Side-chain swaps in a minibinder against a Ligilactobacillus saerimneri regulator

The starting design was a 63-residue minibinder of three helices, modelled with its second helix lying across a helix-turn-helix transcriptional regulator from Ligilactobacillus saerimneri. The target sequence may represent just one domain of that protein. All structures and effects on binding described here were computed, and none was measured.

Target: MNTWDDLLKNQTALTKEEVYIIDSLSSLVVQRIKRGITQAELAKQMGMSQSQLARLENLDYFPEITMLYKYTAGLAAQIENNKKI

Starting design: MRFSPARERRLDRRARRMKELADAAGGPPSPAVQRRLAAVVIQYANRDDDDEEFDRRIREILA

Predicted complex (target, then binder):
Amino acid sequence: MNTWDDLLKNQTALTKEEVYIIDSLSSLVVQRIKRGITQAELAKQMGMSQSQLARLENLDYFPEITMLYKYTAGLAAQIENNKKI
Amino acid sequence: MRFSPARERRLDRRARRMKELADAAGGPPSPAVQRRLAAVVIQYANRDDDDEEFDRRIREILA
């Protein structure tokens, strides 16, 4: 059974893969915000609705590694699209 | 996983605050709630501020 001390120090409530995915996704969300890219713009690049992306960014479910790759690719594409002014 | 000293300090701060809020709410929550709390702590360790939003999010999960 996981304890509060384990949660704080060892993150035993989550697997190492889950920690990696959440940490990585959260960093990418910060990147999206810093670049002024809206959820609607990124969702379009990713082929999903804005509400689907909002649920993902709110961690309404635990994302899988394939979603991290999809987010990364969508963000890169939107960054490149923004350069074409 | 490798991370900066600044991120480590934010992680520690968020984890401590989460524990304070959970203790105020009556002690350790269910394992499912613990998983969600841990995810939010990690999420907000990547953000420089938003302390009020973090607290609100933790309290909502604990309610």

Along the binder's helix 2, R35 formed a salt bridge with target E18, I42 lay against target V19, I22 and D23, Q43 hydrogen-bonded to the backbone of target E57, and N46 bonded to target D23 and S27. Binder residues from helix 1, the following loop and helix 2 gathered around target W4. Binder R7 paired with target D23, while R57 on helix 3 reached target N58. Each swap was made in the working design, meaning the best so far, and compared with it.

1. R57F was predicted to be deleterious. On binder helix 3, the arginine had hydrogen-bonded to target N58, including its backbone. With phenylalanine, the binder could no longer be placed reliably on the target. A phenyl ring has no hydrogen-bond donors, so the loss of that polar attachment was a plausible cause.

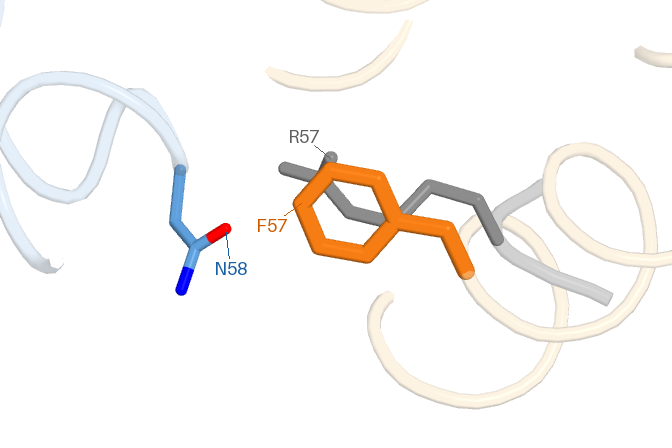
R57F beside target N58, with the old side chain in gray, the new one in orange and target residues in blue. These views use one predicted model apiece and draw its polar contacts as dashes; the text follows the consensus of the predictions, so the two can differ.

2. P28L was predicted to be neutral. The proline, in the loop between binder helices 1 and 2, had rested against target W4, whereas leucine only grazed target T3 and W4. The larger hydrophobic side chain found no closer fit, and the starting design was kept.

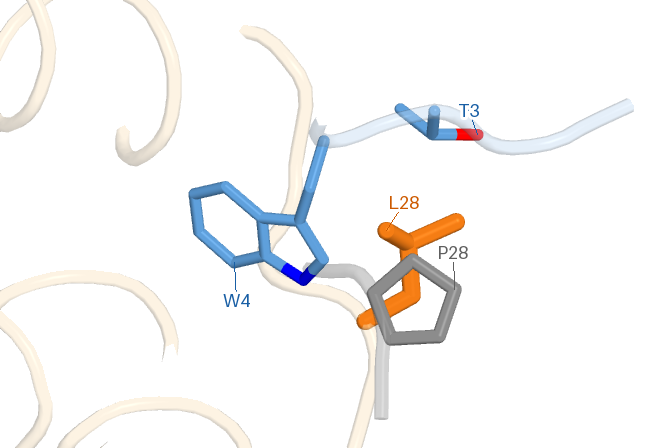
P28L with target T3 and W4.

3. The swap Q34M, early in binder helix 2, was predicted to be tolerated, with no gain. Glutamine had skimmed target N2, L7 and A13. Methionine settled against target T12, but binder A15 lost touch with target L8, and the two small changes may have offset each other.

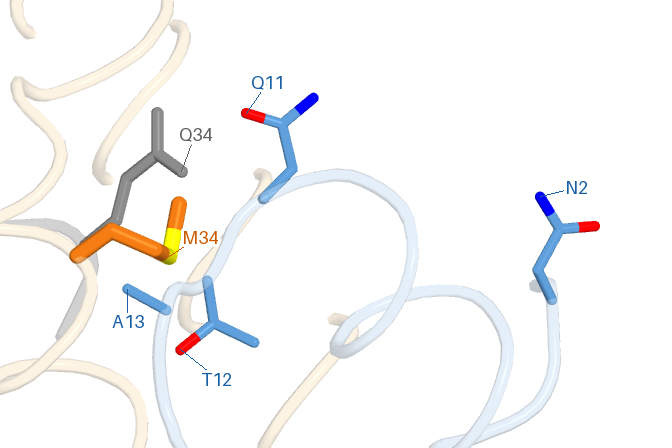
Q34M with target N2, Q11, T12 and A13.

4. For K19E, the predicted effect was neutral. The lysine on binder helix 1 had leaned on target W4, which glutamate only brushed, and binder A15 again parted from target L8. Since even a charge reversal made little difference, the lysine was probably a minor contributor.

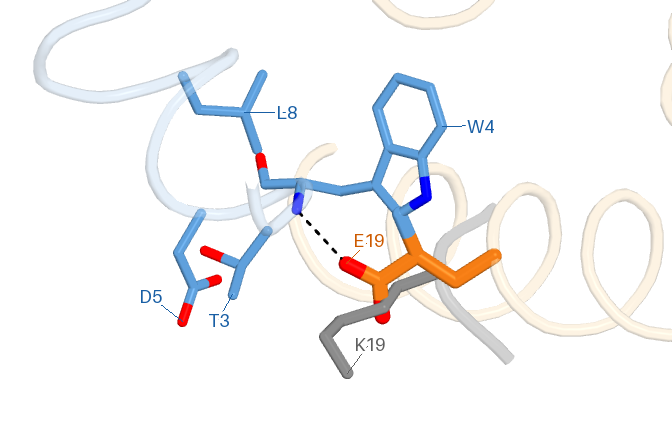
K19E with target T3, W4, D5 and L8.

5. R35N was predicted to be damaging. This arginine on binder helix 2 had paired with target E18, hydrogen-bonded to the backbone of target A13, and lain against target A13, L14 and F62. The asparagine design had no dependable binding arrangement. Short and uncharged, asparagine presumably could neither span that surface nor complement the glutamate.

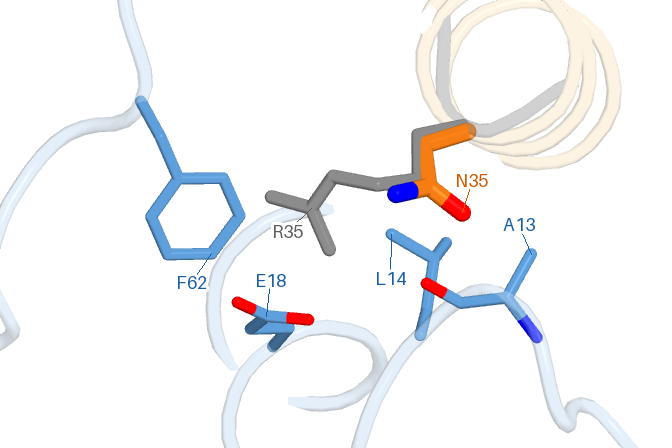
R35N with target A13, L14, E18 and F62.

6. P28I was predicted to leave binding much as it was. Isoleucine in this binder loop gave up the proline's contact with target W4 and made no lasting replacement. Together with the leucine result, this suggested that the contact was dispensable.

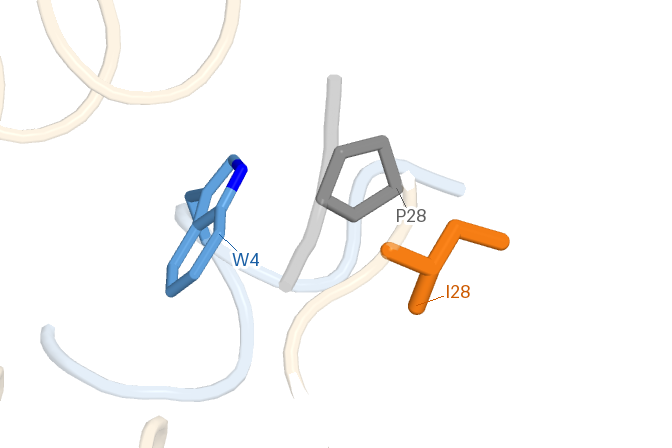
P28I with target W4.

7. Q34N was predicted to be neutral. Of the glutamine's glancing contacts with target N2, L7 and A13, the shorter amide retained only the one with A13, and binder A15 moved off target L8. Position 34 of the binder appeared peripheral, accepting either a small polar side chain or a longer hydrophobic one.

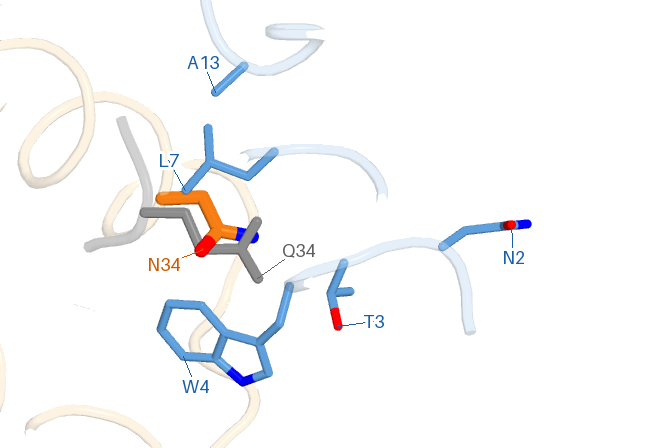
Q34N with target N2, T3, W4, L7 and A13.

8. A39E, in the middle of binder helix 2, was predicted to be tolerated without advantage. Alanine had touched target F62, and glutamate extended to target L14 and I22 as well. Binder Q43 gained a backbone hydrogen bond to target S26, while binder R35 lost contact with F62. The cost of putting a carboxylate among hydrophobic side chains may have cancelled the added contact. The starting design still stood.

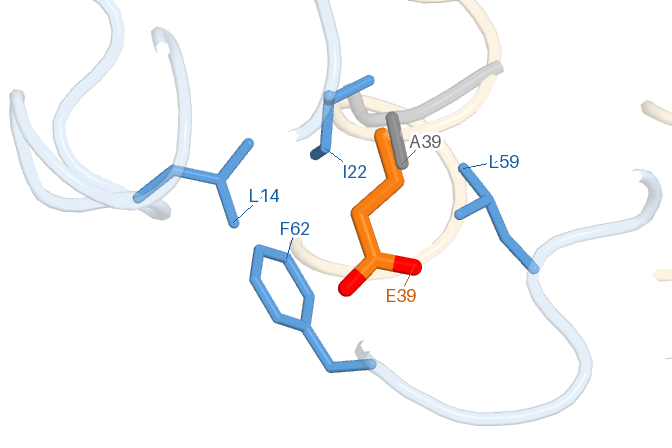
A39E with target L14, I22, L59 and F62.

9. N46Q was predicted to be beneficial. Near the end of binder helix 2, asparagine had hydrogen-bonded to target S27 and to D23, including its backbone, while lying against target S26. Glutamine kept the D23 bonds and the S26 contact, traded the S27 bond for simple packing, and reached target V30. Its extra methylene probably let it cover more of this target helix while still satisfying the aspartate. This became the working design.

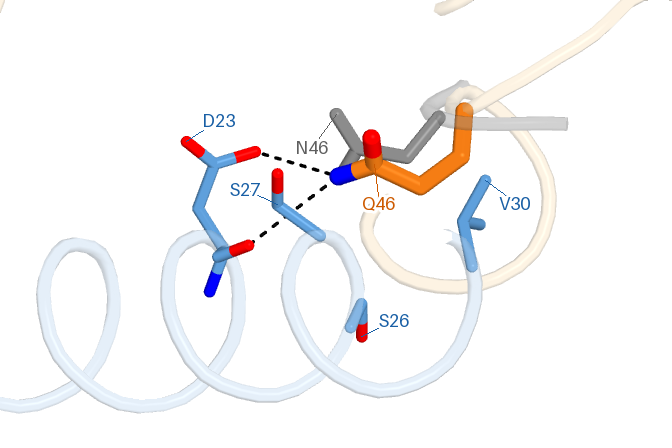
N46Q with target D23, S26, S27 and V30.

10. The prediction for R35K was neutral. In the working design at this stage, binder R35 paired with target E18 and touched target L14 and F62, but lacked its bond to the A13 backbone. Lysine preserved those contacts and added packing with target A13, while binder R57 settled against target N58. Another long, positive side chain seemed sufficient here, but arginine was retained.

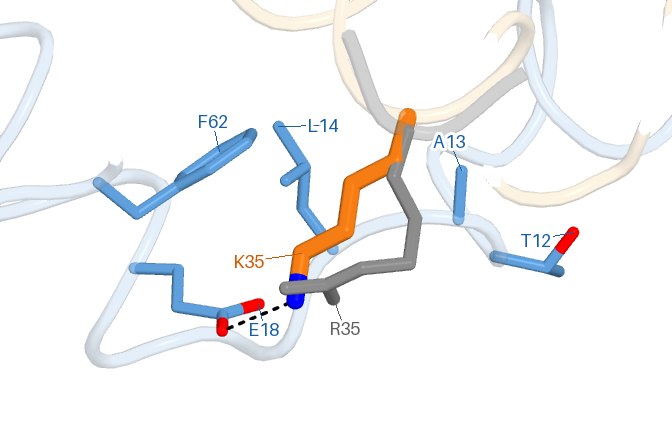
R35K with target T12, A13, L14, E18 and F62.

11. P31N was predicted to be advantageous. At the beginning of binder helix 2, proline had only brushed target T12, whereas asparagine hydrogen-bonded to it. Binder A39 lost its contact with target F62. Giving the loop threonine a polar partner may explain the gain, though removing a proline could also have eased the local backbone. The working design now carried P31N+N46Q.

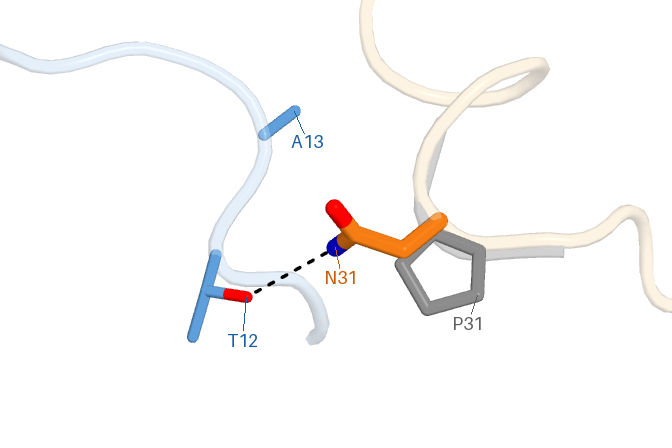
P31N with target T12 and A13.

12. R7K, on binder helix 1, was predicted to be beneficial. Both arginine and lysine formed a salt bridge with target D23, so the contacts did not explain the improvement. The swap was carried forward, making R7K+P31N+N46Q the working design.

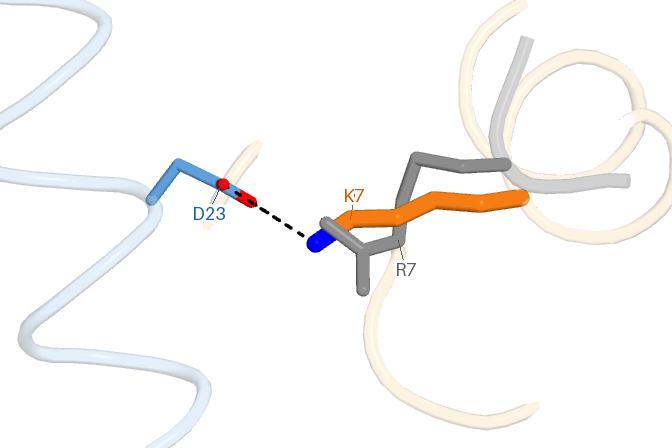
R7K with target D23.

13. R47G was predicted to be tolerated, with little net change. In the loop after binder helix 2, arginine had lain against target V30, a contact that glycine gave up. Elsewhere, binder F3 met target V19, binder M18 met target L7, and the bond from binder N31 to target T12, absent from the working design's model, reappeared. These gains may have compensated, and the swap was not adopted.

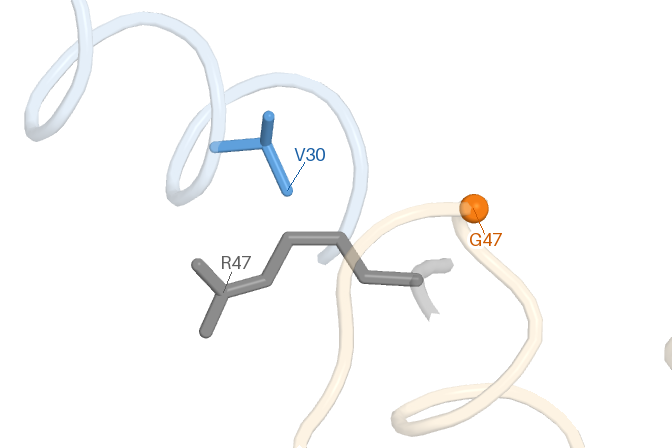
R47G with target V30.

14. D48Q was predicted to be deleterious. Neither side chain at this binder loop position made a persistent contact with the target. Nearby, binder Q46 and R47 both lost target V30, although Q46 gained bonds to target S27 and the D23 backbone, and binder F3 touched target V19. The effect was presumably indirect, perhaps because the aspartate helped shape the loop beyond helix 2.

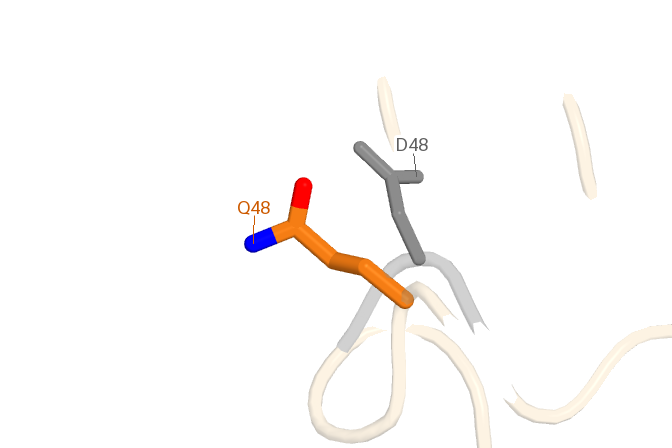
D48Q, with no target residue close enough to be drawn.

15. Y44F was predicted to have a neutral effect. Neither ring engaged the target from this position on binder helix 2, and the only new contact was between binder A38 and target L7. The tyrosine hydroxyl seemed to matter little, and the working design was unchanged.

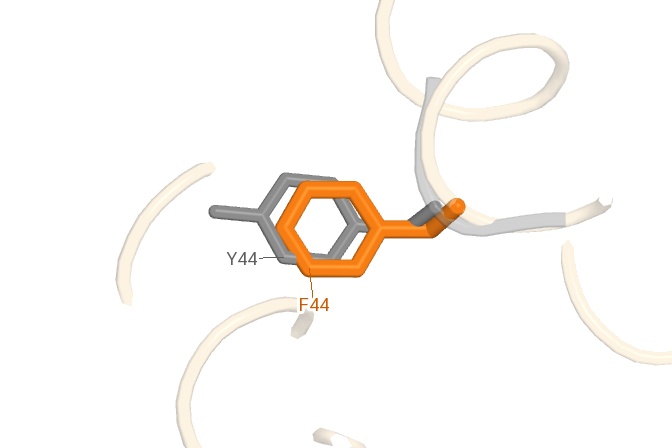
Y44F, with no target residue close enough to be drawn.

16. A39Q was predicted to be damaging. Binder A39 now made only light contact with target L14, I22 and L59, while glutamine pressed against L14, I22 and F62. Binder R35 lost both F62 and its bond to the target A13 backbone. New contacts from binder F3, M18 and Q46 to target V19, L7 and S27, respectively, did not make up the difference. Like glutamate, glutamine seemed to crowd R35 away from F62, although the earlier swap, in a different background, had carried no net penalty.

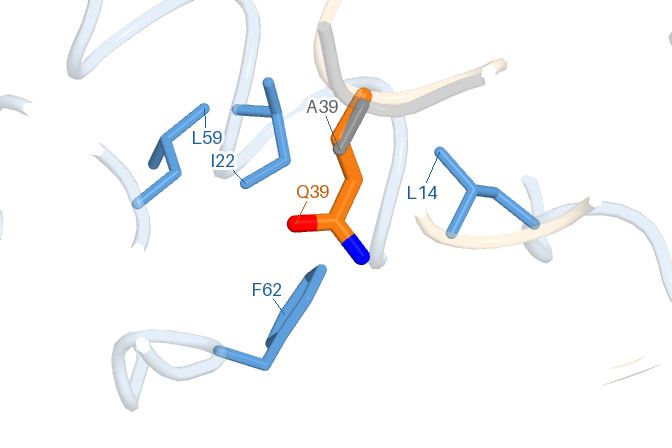
A39Q with target L14, I22, L59 and F62.

17. For L11I, the prediction was deleterious. Leucine on binder helix 1 lay against target W4 in the working design, and isoleucine failed to hold that contact. Binder R47 also left target V30, while binder F3 gained target V19. Branching nearer the backbone probably gave isoleucine the wrong shape for the indole ring, and it is also less favorable in a helix.

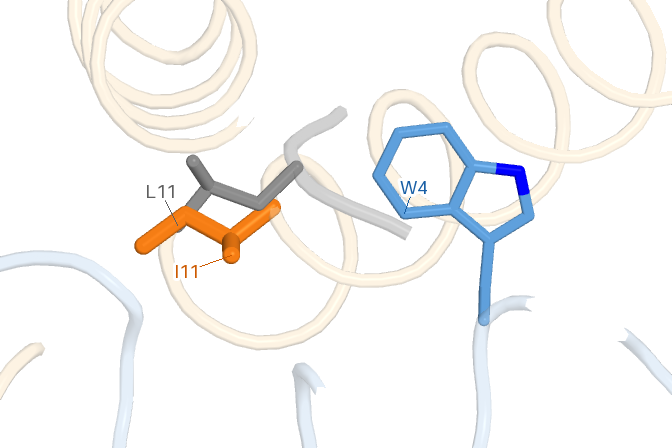
L11I with target W4.

18. L11V was predicted to be damaging. Valine also lost the leucine's contact with target W4, and binder Q46 slipped off target V30. Binder K19 touched W4 instead, binder R36 paired with target D60, and Q46 bonded to the target D23 backbone, without rescuing the design. Both beta-branched replacements suggested that this site needed leucine's particular shape as well as its hydrophobicity.

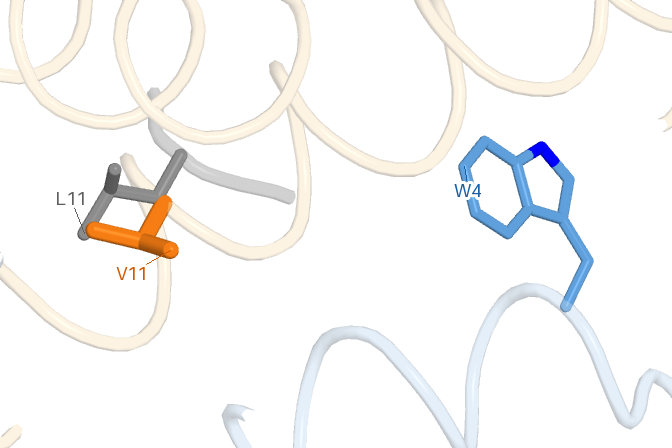
L11V with target W4.

19. R35K, now in the R7K+P31N+N46Q background, was predicted to be deleterious. Lysine kept the salt bridge to target E18 and the contacts with target A13, L14 and F62, and binder R36 gained a salt bridge to target D60. However, arginine had been hydrogen-bonding to the A13 backbone in this working design, and lysine did not. That may explain why the same swap was neutral earlier, when there was no such bond to lose.

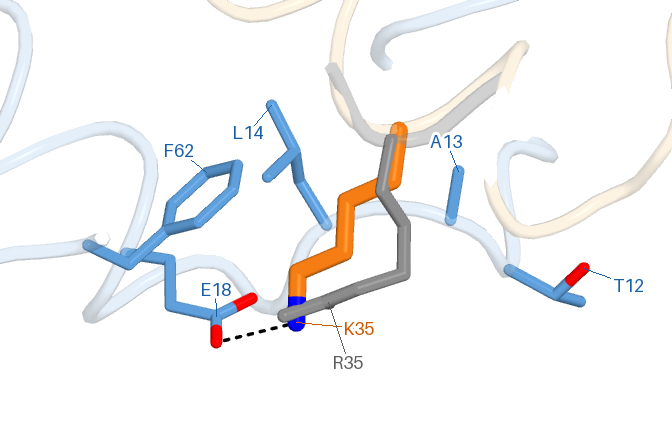
R35K with target T12, A13, L14, E18 and F62.

The best design overall was R7K+P31N+N46Q, which was predicted to bind far better than the start and had a confidently modelled interface.

Final design: MRFSPAKERRLDRRARRMKELADAAGGPPSNAVQRRLAAVVIQYAQRDDDDEEFDRRIREILA

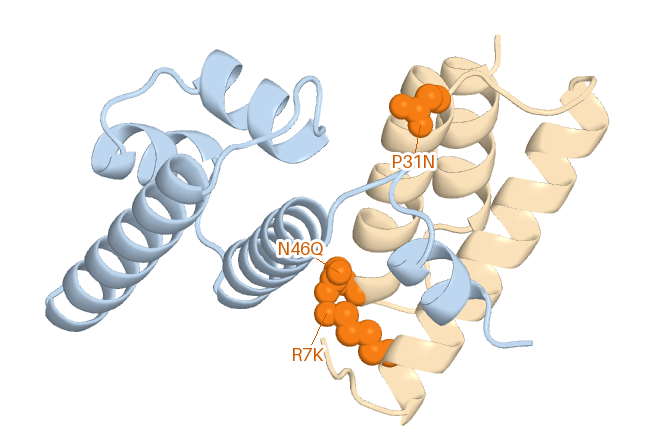
The whole final complex, with the target in pale blue, the binder in pale orange and side chains that differ from the start as orange spheres.

For this target, the predictions favored a central helix with long polar side chains flanking a hydrophobic middle. Binder position 35 did best with arginine, whose guanidinium could serve both target E18 and the A13 backbone, and position 46 with glutamine, which bonded to target D23 and extended to V30. Between them, binder I42 covered target W4, V19, I22 and D23, and Q43 bonded to the target E57 backbone, though neither was varied. Around that helix, the predictions favored lysine at binder position 7 opposite target D23, leucine at 11 against target W4, and the hydrogen-bonding arginine at 57 beside target N58. Asparagine was preferred to proline at 31, although its bond to target T12 came and went and was absent from the final model.

The changes to avoid, on these predictions, were a short neutral residue at binder position 35, phenylalanine at 57, beta-branched residues at 11, and glutamine in place of the small A39 or the loop residue D48. Binder positions 19, 28, 34, 44 and 47 accepted the swaps tried but gained nothing from them.